The target is a bacterial nucleotidyltransferase.

Target sequence: MIHAGNNMTELTESKLVEITERLVHALHPKQVVLFGSHAWGQPHKDSDADLLVIVEKEGEPGYRLAQQAYRALYGVRYPCDVIVHTAEEVERAKQVKTSLLRRIVEQGRVLYG

Starting antibody Fv, numbered sequentially along each chain: VH: QVQLVQSGAEVKKPGSSVKVSCKASGGSISVFGISWVRQAPGQGLEWMGWIYLRYGKINYAQKFQGRVIITADESSNTAYMELNSLKSEDTAVYYCAKLVIFNGSRDPNSKIYFFNIWGQGTMVTVSS VL: DIVLTQTPLSLPVSLGDQASISCRSSQSLVDSGGNTHLHWYLQKPGQSPKLLIYKVSNRASGVPDRFSGSGSGTDFTLKISRVEAEDLGVYFCSQSLRGDYITFGAGTKLELK

Computed backbone of the complex, before any changes:
Amino acid sequence: MIHAGNNMTELTESKLVEITERLVHALHPKQVVLFGSHAWGQPHKDSDADLLVIVEKEGEPGYRLAQQAYRALYGVRYPCDVIVHTAEEVERAKQVKTSLLRRIVEQGRVLYG
Amino acid sequence: QVQLVQSGAEVKKPGSSVKVSCKASGGSISVFGISWVRQAPGQGLEWMGWIYLRYGKINYAQKFQGRVIITADESSNTAYMELNSLKSEDTAVYYCAKLVIFNGSRDPNSKIYFFNIWGQGTMVTVSS
Amino acid sequence: DIVLTQTPLSLPVSLGDQASISCRSSQSLVDSGGNTHLHWYLQKPGQSPKLLIYKVSNRASGVPDRFSGSGSGTDFTLKISRVEAEDLGVYFCSQSLRGDYITFGAGTKLELK
């Protein structure tokens, strides 16, 4: 028997599409990339959806962009961790072989862009 | 939240052209695609093409290649479909729809395409 | 050409009935990344089409859980567990395997007996 808890505790394809659409409409990003256990590991029931939002330019301080992202995801009913970076920041981070941003770009799952 | 509102019905003569507009609200056409689909009276759905400004790409169905022109204007948040050399067989309701392209896997070539929001339709009648 | 064949073309029902609609593709709709490119739309009388299900089984936002999609490869089914008056209309399957070539089935009209 399917129950509501399955939708609330599991990161389904439809949930990923919803998350992505909300972030795209709010931030107009270049890319949205899923990373972490849902992209390259073994997720468990408490795993957050880890998302990198890459924007083309910095028109707002980083904390404001993060606030906009979390505001866009209000009501999604799945725990999300969202980080927002400019394309320039991501390009610089790719030059450091141990950086998280490099790993996200190389091994993450691109949902948009 | 995203809504698509199309221009009104048109009556055209054979050999002329029609240009249908599709204005988006609640979201920017700079970050999602617009597809055009038509439906002749009593018939099924027929895809005509799409434009996706973020990707800089326009695709046309082969049947309409050379007769259809799809454009978009970011400043007015409006997409357009122009169909040339109209025939009576082009009598149909023309829909615009928001195109979603979503990557369902790690393979960058594995993208699904679907239309999640549709305009109200524009009836184009071609008669002598 | 990818041809989608829907059966039946007309499906008379009474309210409360279960309904099942078939869509068969002339070739597999599975791409290189394992995504299956089969979607369902409903067009109610006098209205625009509306997305019902994408990627075989994912319900679009606001679609009731009495709708379910299943299938693989070339054979797909849309089921309605208990038909309501608002479910009447024409159901279209659609494929997006190549993205630059999208086709629809001819439609199945769900109508009252």

All structures and binding outcomes here are computed predictions, and none has been measured.

The first candidate, heavy p.Phe102Leu, is predicted to be very damaging relative to the starting design. The original ring, in CDR-H3, rests against target Glu13, Leu16, Val17 and Leu111, whereas the leucine variant has no reliable placement. In these surroundings, the smaller side chain may leave that largely hydrophobic patch underfilled.

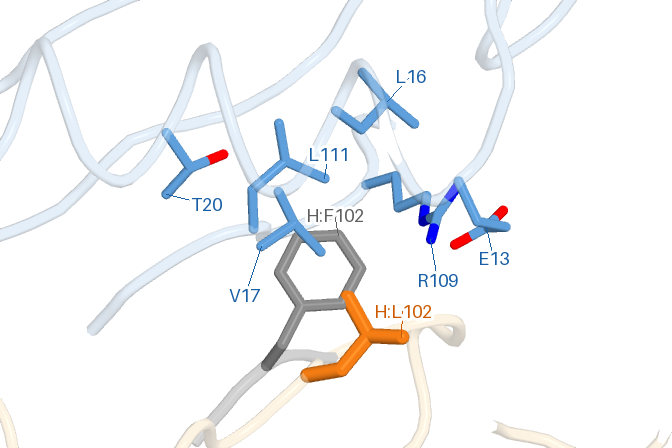
Heavy p.Phe102Leu, old side chain in gray and new in orange, with target residues including Leu16, Val17 and Leu111 in blue. Throughout, dashed lines are the polar contacts of just the one model drawn; the discussion ignores those that don't recur across predictions.

Combining heavy p.Asn103Asp, heavy p.Asn116His and light p.Tyr54Trp is disfavored by the calculation. In CDR-H3, heavy Asp103 turns glancing contacts into a salt bridge with target Arg109, plus packing and a backbone hydrogen bond with Leu111. However, heavy His116 loses the hydrogen bond to target Glu21, and light framework position 54 leaves target Ser14 and Val17 for Val24. The antibody sits differently, and no single change can be blamed.

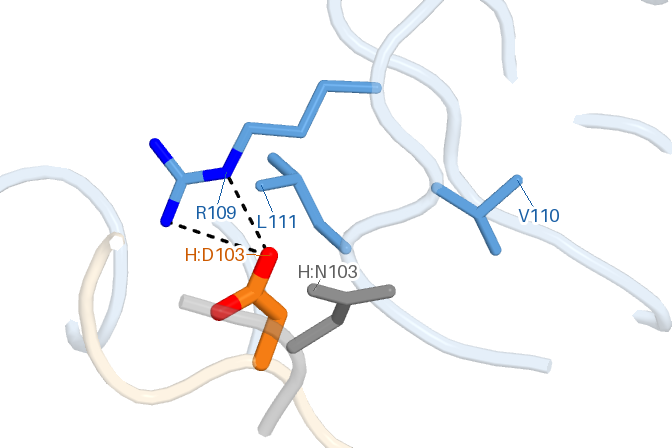
Heavy p.Asn103Asp beside target Arg109, Val110 and Leu111.

Heavy p.Phe102Glu is predicted to diminish binding sharply. No dependable pose emerges, plausibly because a carboxylate is costly to bury where the ring covered target Leu16, Val17 and Leu111.

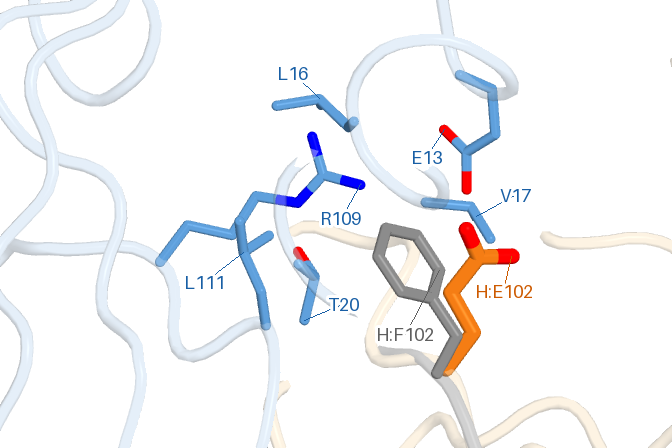
Heavy p.Phe102Glu laid onto the earlier pose, near target Leu16, Val17 and Leu111.

The calculation strongly disfavors heavy p.Val100Tyr, also in CDR-H3. Valine lies against target Glu21, and with tyrosine the complex cannot be modelled confidently. The larger ring may be awkward to accommodate beside this target helix.

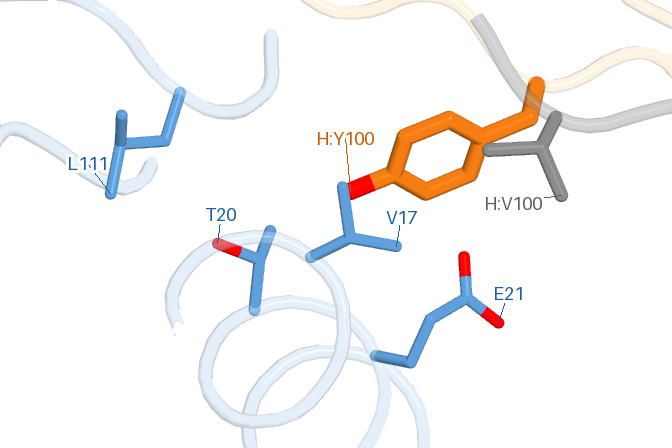
Heavy p.Val100Tyr with target Val17, Thr20 and Glu21.

Heavy p.Phe102Ser is predicted to be very harmful. The antibody's placement again becomes uncertain, probably because small, polar serine offers little to cover target Val17 and its hydrophobic neighbors.

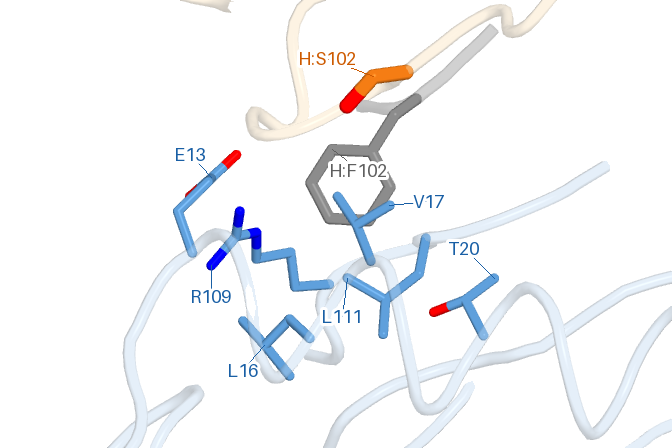
Heavy p.Phe102Ser superimposed on the earlier pose, with target Leu16, Val17 and Leu111.

Further along CDR-H3, heavy p.Ser105Ile is heavily disfavored by the calculation. Serine only brushes target Arg109, yet isoleucine leaves no credible pose. So faint a contact does not explain so large a loss.

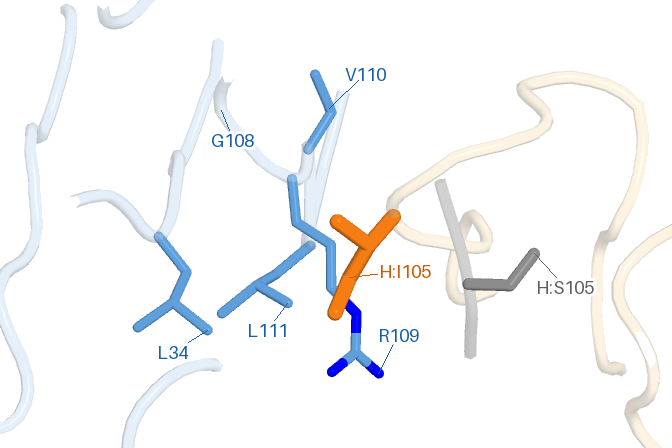
Heavy p.Ser105Ile laid onto the earlier pose, near target Arg109 and Val110.

Light p.Tyr54Phe is predicted to boost binding and becomes the running best. Without its hydroxyl, the ring keeps target Ser14 and Val17 and also reaches Glu13. Heavy Phe114 now meets target Val17, and light Arg59 gains a backbone hydrogen bond to target Ser14, although heavy Phe32 and Phe102 lose target His25 and Glu13, respectively. A plain phenyl ring may sit more comfortably on this helix.

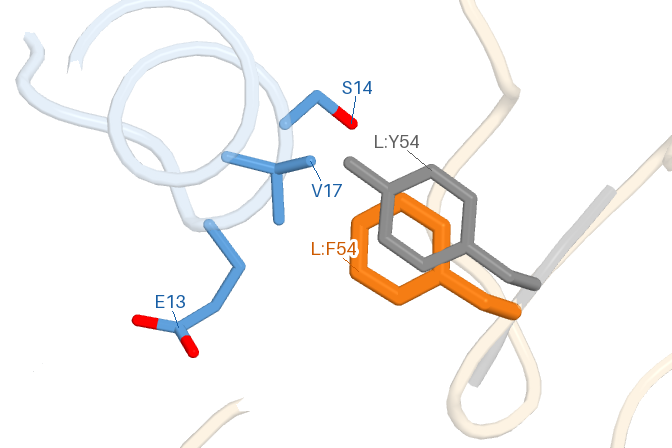
Light p.Tyr54Phe against target Glu13, Ser14 and Val17.

On that new background, heavy p.Val31Ile in CDR-H1 is predicted to be harmful. Both side chains touch target Val24 and His28, but the backbone hydrogen bond to target Tyr112 disappears, as does the bond from heavy Asn103 to the backbone of target Val110. The extra carbon may disturb a close fit.

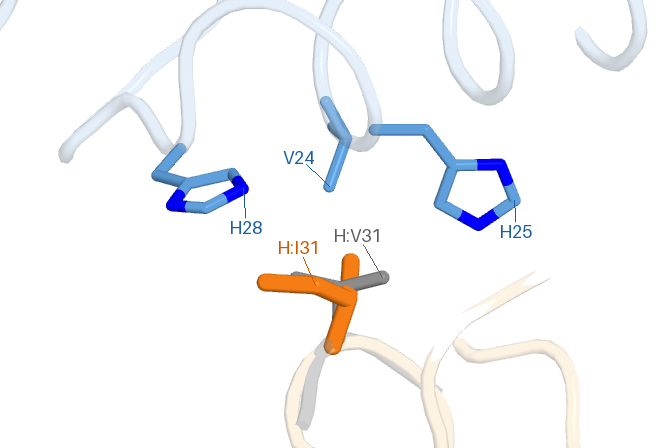
Heavy p.Val31Ile, with the old binder laid onto the new pose, near target Val24, His25 and His28.

Heavy p.Val100Tyr, now alongside light Phe54, is predicted to diminish binding. Valine here scarcely reaches target Glu21, while tyrosine presses against both Val17 and Glu21. Added contact need not mean a better fit, and the ring's bulk may cost more than it returns.

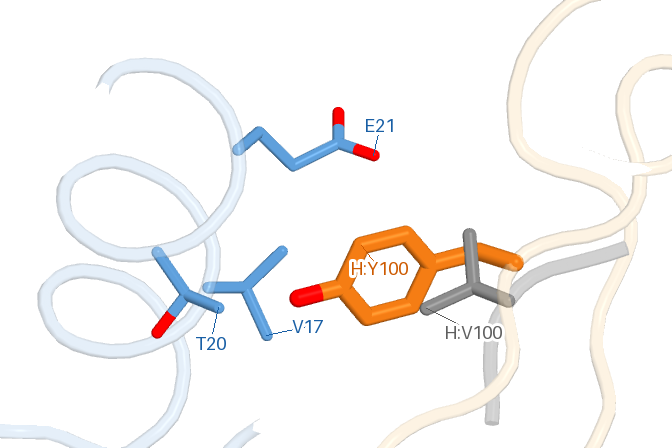
Heavy p.Val100Tyr beside target Val17, Thr20 and Glu21.

Heavy p.Gly27His, in CDR-H1, is predicted to be harmless but no improvement, leaving the running best unchanged. Glycine has no lasting target contact, whereas histidine meets target His25. Heavy Val31 also gains that contact but loses its backbone hydrogen bond to target Tyr112, so the effects may cancel.

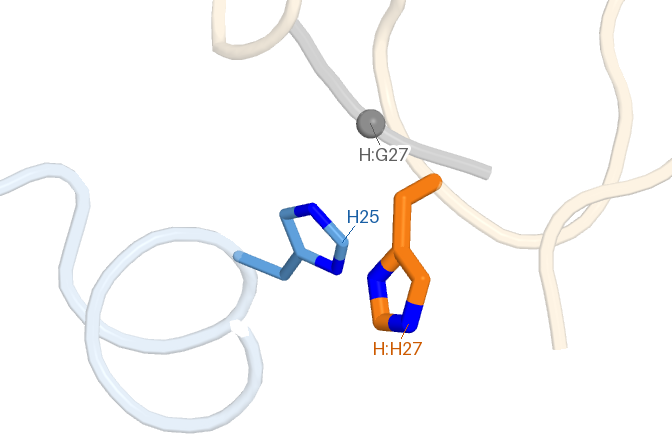
Heavy p.Gly27His next to target His25.

The next candidate joins heavy p.Lys98Tyr, p.Gly104Leu and p.Asp107Asn in CDR-H3, and is predicted to be advantageous. All three are carried forward. Heavy Tyr98 replaces a salt bridge to target Glu21 with hydrogen bonds and packing to both Glu21 and His25, a dual role suited to a ring bearing a hydroxyl. Heavy Leu104 makes a backbone hydrogen bond to target Arg109, which glycine only grazed, while heavy position 107 still has no steady partner. Heavy Phe32 regains target His25, and heavy Asn116 loses its bond to target Glu21. The credit cannot be divided among the changes.

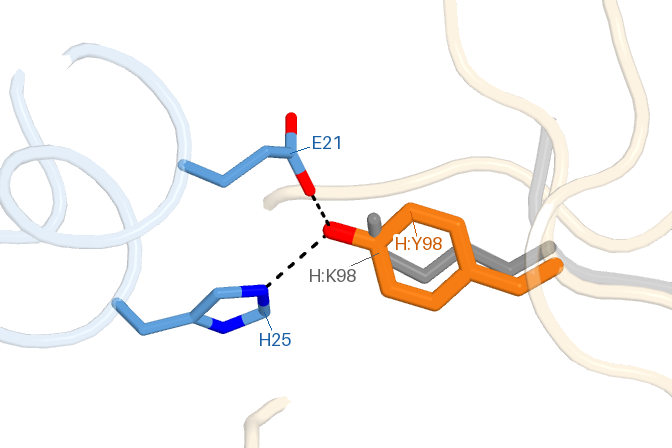
Heavy p.Lys98Tyr with target Glu21 and His25.

Applied to this running best, heavy p.Val31Ile is disfavored by the calculation. This time isoleucine retains target Val24, His28 and the backbone hydrogen bond to Tyr112, and adds His25. The contacts do not account for the decline, though valine is now preferred in two backgrounds.

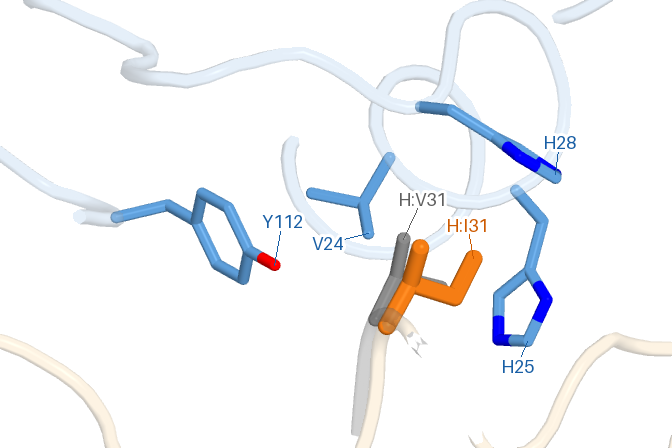
Heavy p.Val31Ile among target Val24, His25, His28 and Tyr112.

Light p.Phe54Glu is predicted to be severely damaging. With the ring gone from target Glu13, Ser14 and Val17, no trustworthy pose remains. A negative charge probably suits neither the acidic Glu13 nor the nonpolar Val17.

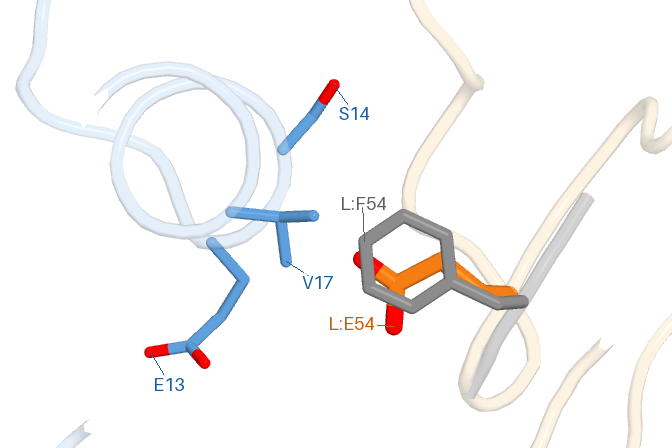
Light p.Phe54Glu near target Glu13, Ser14 and Val17.

In CDR-H2, heavy p.Arg54Leu is predicted to be tolerated, with no clear gain, and is not kept. Arginine's hydrogen bond to the backbone of target Pro29 gives way to packing against His28 and Tyr112. Heavy Leu104 picks up target Glu13 and Leu16, while heavy Asn103 loses its bond to the target Val110 backbone. New packing seems to offset the lost hydrogen bonds.

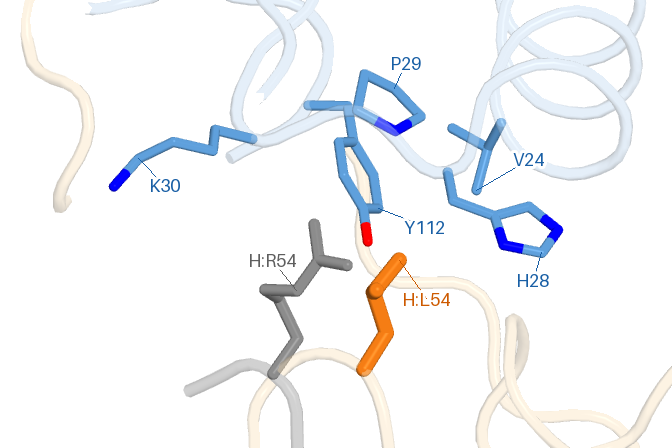
Heavy p.Arg54Leu beside target His28, Pro29 and Tyr112.

Together, heavy p.Phe102Pro, heavy p.Ser105Ala and light p.Phe54Val are predicted to diminish binding greatly. The candidate cannot be placed with confidence. It removes two rings that lie on target Val17, and proline may reshape CDR-H3, while the replaced serine only skims target Arg109. The individual effects cannot be separated.

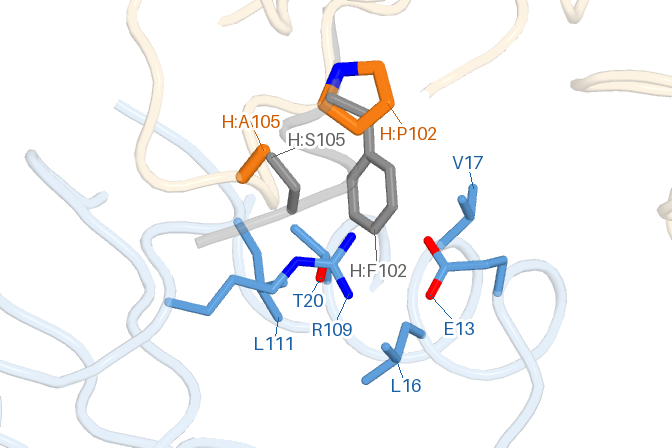
Heavy p.Phe102Pro and p.Ser105Ala laid onto the earlier pose, with target Val17, Arg109 and Leu111.

Heavy p.Phe102Leu, made on the current running best, is predicted to be helpful and is kept. Phenylalanine touches target Leu16, Val17 and Leu111, whereas leucine touches Val17 and Tyr112. Target Tyr112 also gains a hydrogen bond from heavy Tyr52 and packing from heavy Asn103, and heavy Val31 reaches target His25. In exchange, heavy Val31 and Asn103 lose their hydrogen bonds to target Tyr112 and Val110, respectively, and heavy Phe114 leaves target Val17. The same change is strongly disfavored in the starting design, so the intervening changes presumably support an arrangement in which leucine fits.

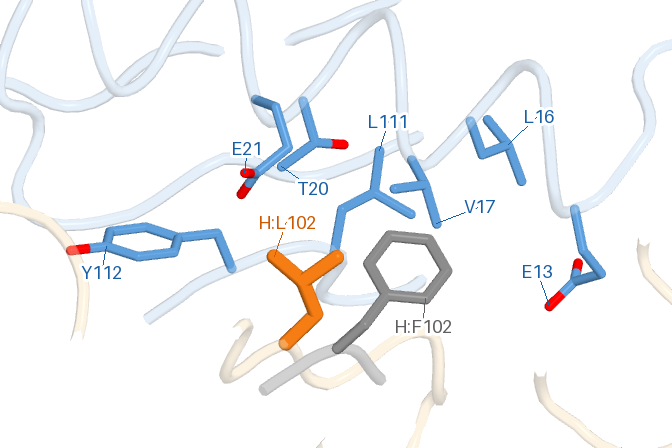
Heavy p.Phe102Leu with target Leu16, Val17, Leu111 and Tyr112.

A candidate bearing heavy p.Tyr52Phe, p.Asn103Gln and p.Leu104Thr is predicted to be very harmful. Heavy Phe52, in CDR-H2, lacks the hydroxyl for bonding to target Tyr112. Heavy Gln103 retains only packing on target Val110, losing hydrogen bonds to Leu111 and Gly113, and heavy Thr104 loses backbone bonds to target Arg109 and Val110. The pose shifts, and heavy Ser105 also loses its backbone bond to target Val110. The loop appears to peel off this target strand, though no one change is isolated as the cause.

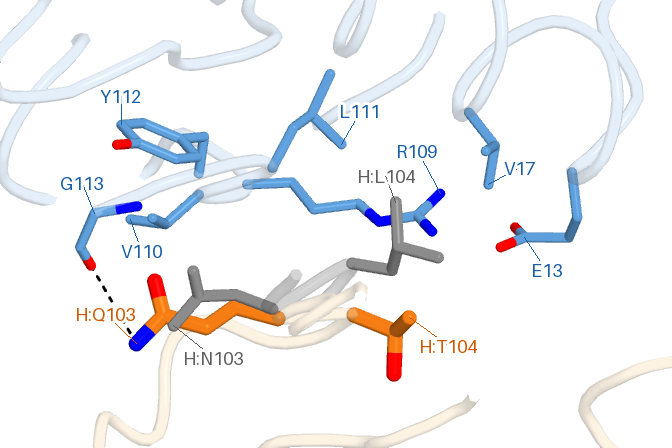
Heavy p.Asn103Gln and p.Leu104Thr along target Arg109 to Gly113.

The best design overall carries light p.Tyr54Phe with heavy p.Lys98Tyr, p.Phe102Leu, p.Gly104Leu and p.Asp107Asn. The calculation favors it strongly over the start, and its interface is confidently modelled.

Final sequence: VH: QVQLVQSGAEVKKPGSSVKVSCKASGGSISVFGISWVRQAPGQGLEWMGWIYLRYGKINYAQKFQGRVIITADESSNTAYMELNSLKSEDTAVYYCAYLVILNLSRNPNSKIYFFNIWGQGTMVTVSS VL: DIVLTQTPLSLPVSLGDQASISCRSSQSLVDSGGNTHLHWYLQKPGQSPKLLIFKVSNRASGVPDRFSGSGSGTDFTLKISRVEAEDLGVYFCSQSLRGDYITFGAGTKLELK

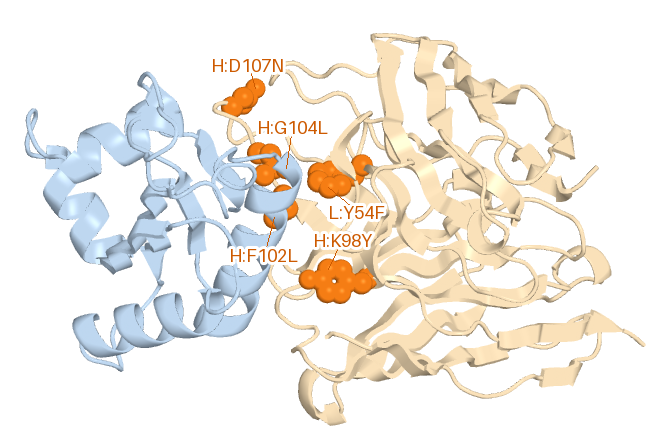
The final complex, target in pale blue and binder in pale orange, with side chains that differ from the start as orange spheres.

The predictions favor a binder that holds both the target's helix from Glu13 to His25 and its strand from Arg109 to Tyr112. On the helix, they favor phenylalanine at light 54 and compact valines at heavy 31 and 100. Heavy Tyr98 spans target Glu21 and His25, though it is tested only in combination. Heavy 102 needs a hydrophobic side chain against target Val17, with the choice between phenylalanine and leucine depending on the rest of the binder. Along the strand, the favored arrangement has backbone hydrogen bonds from heavy Asn103, Leu104 and Ser105, with heavy Tyr52 bonding to target Tyr112.

Heavy 27 and 54 show some latitude. The predictions argue against glutamate at light 54, glutamate or serine at heavy 102, isoleucine at heavy 31 or 105, tyrosine at heavy 100, and combinations that loosen CDR-H3 from the target strand.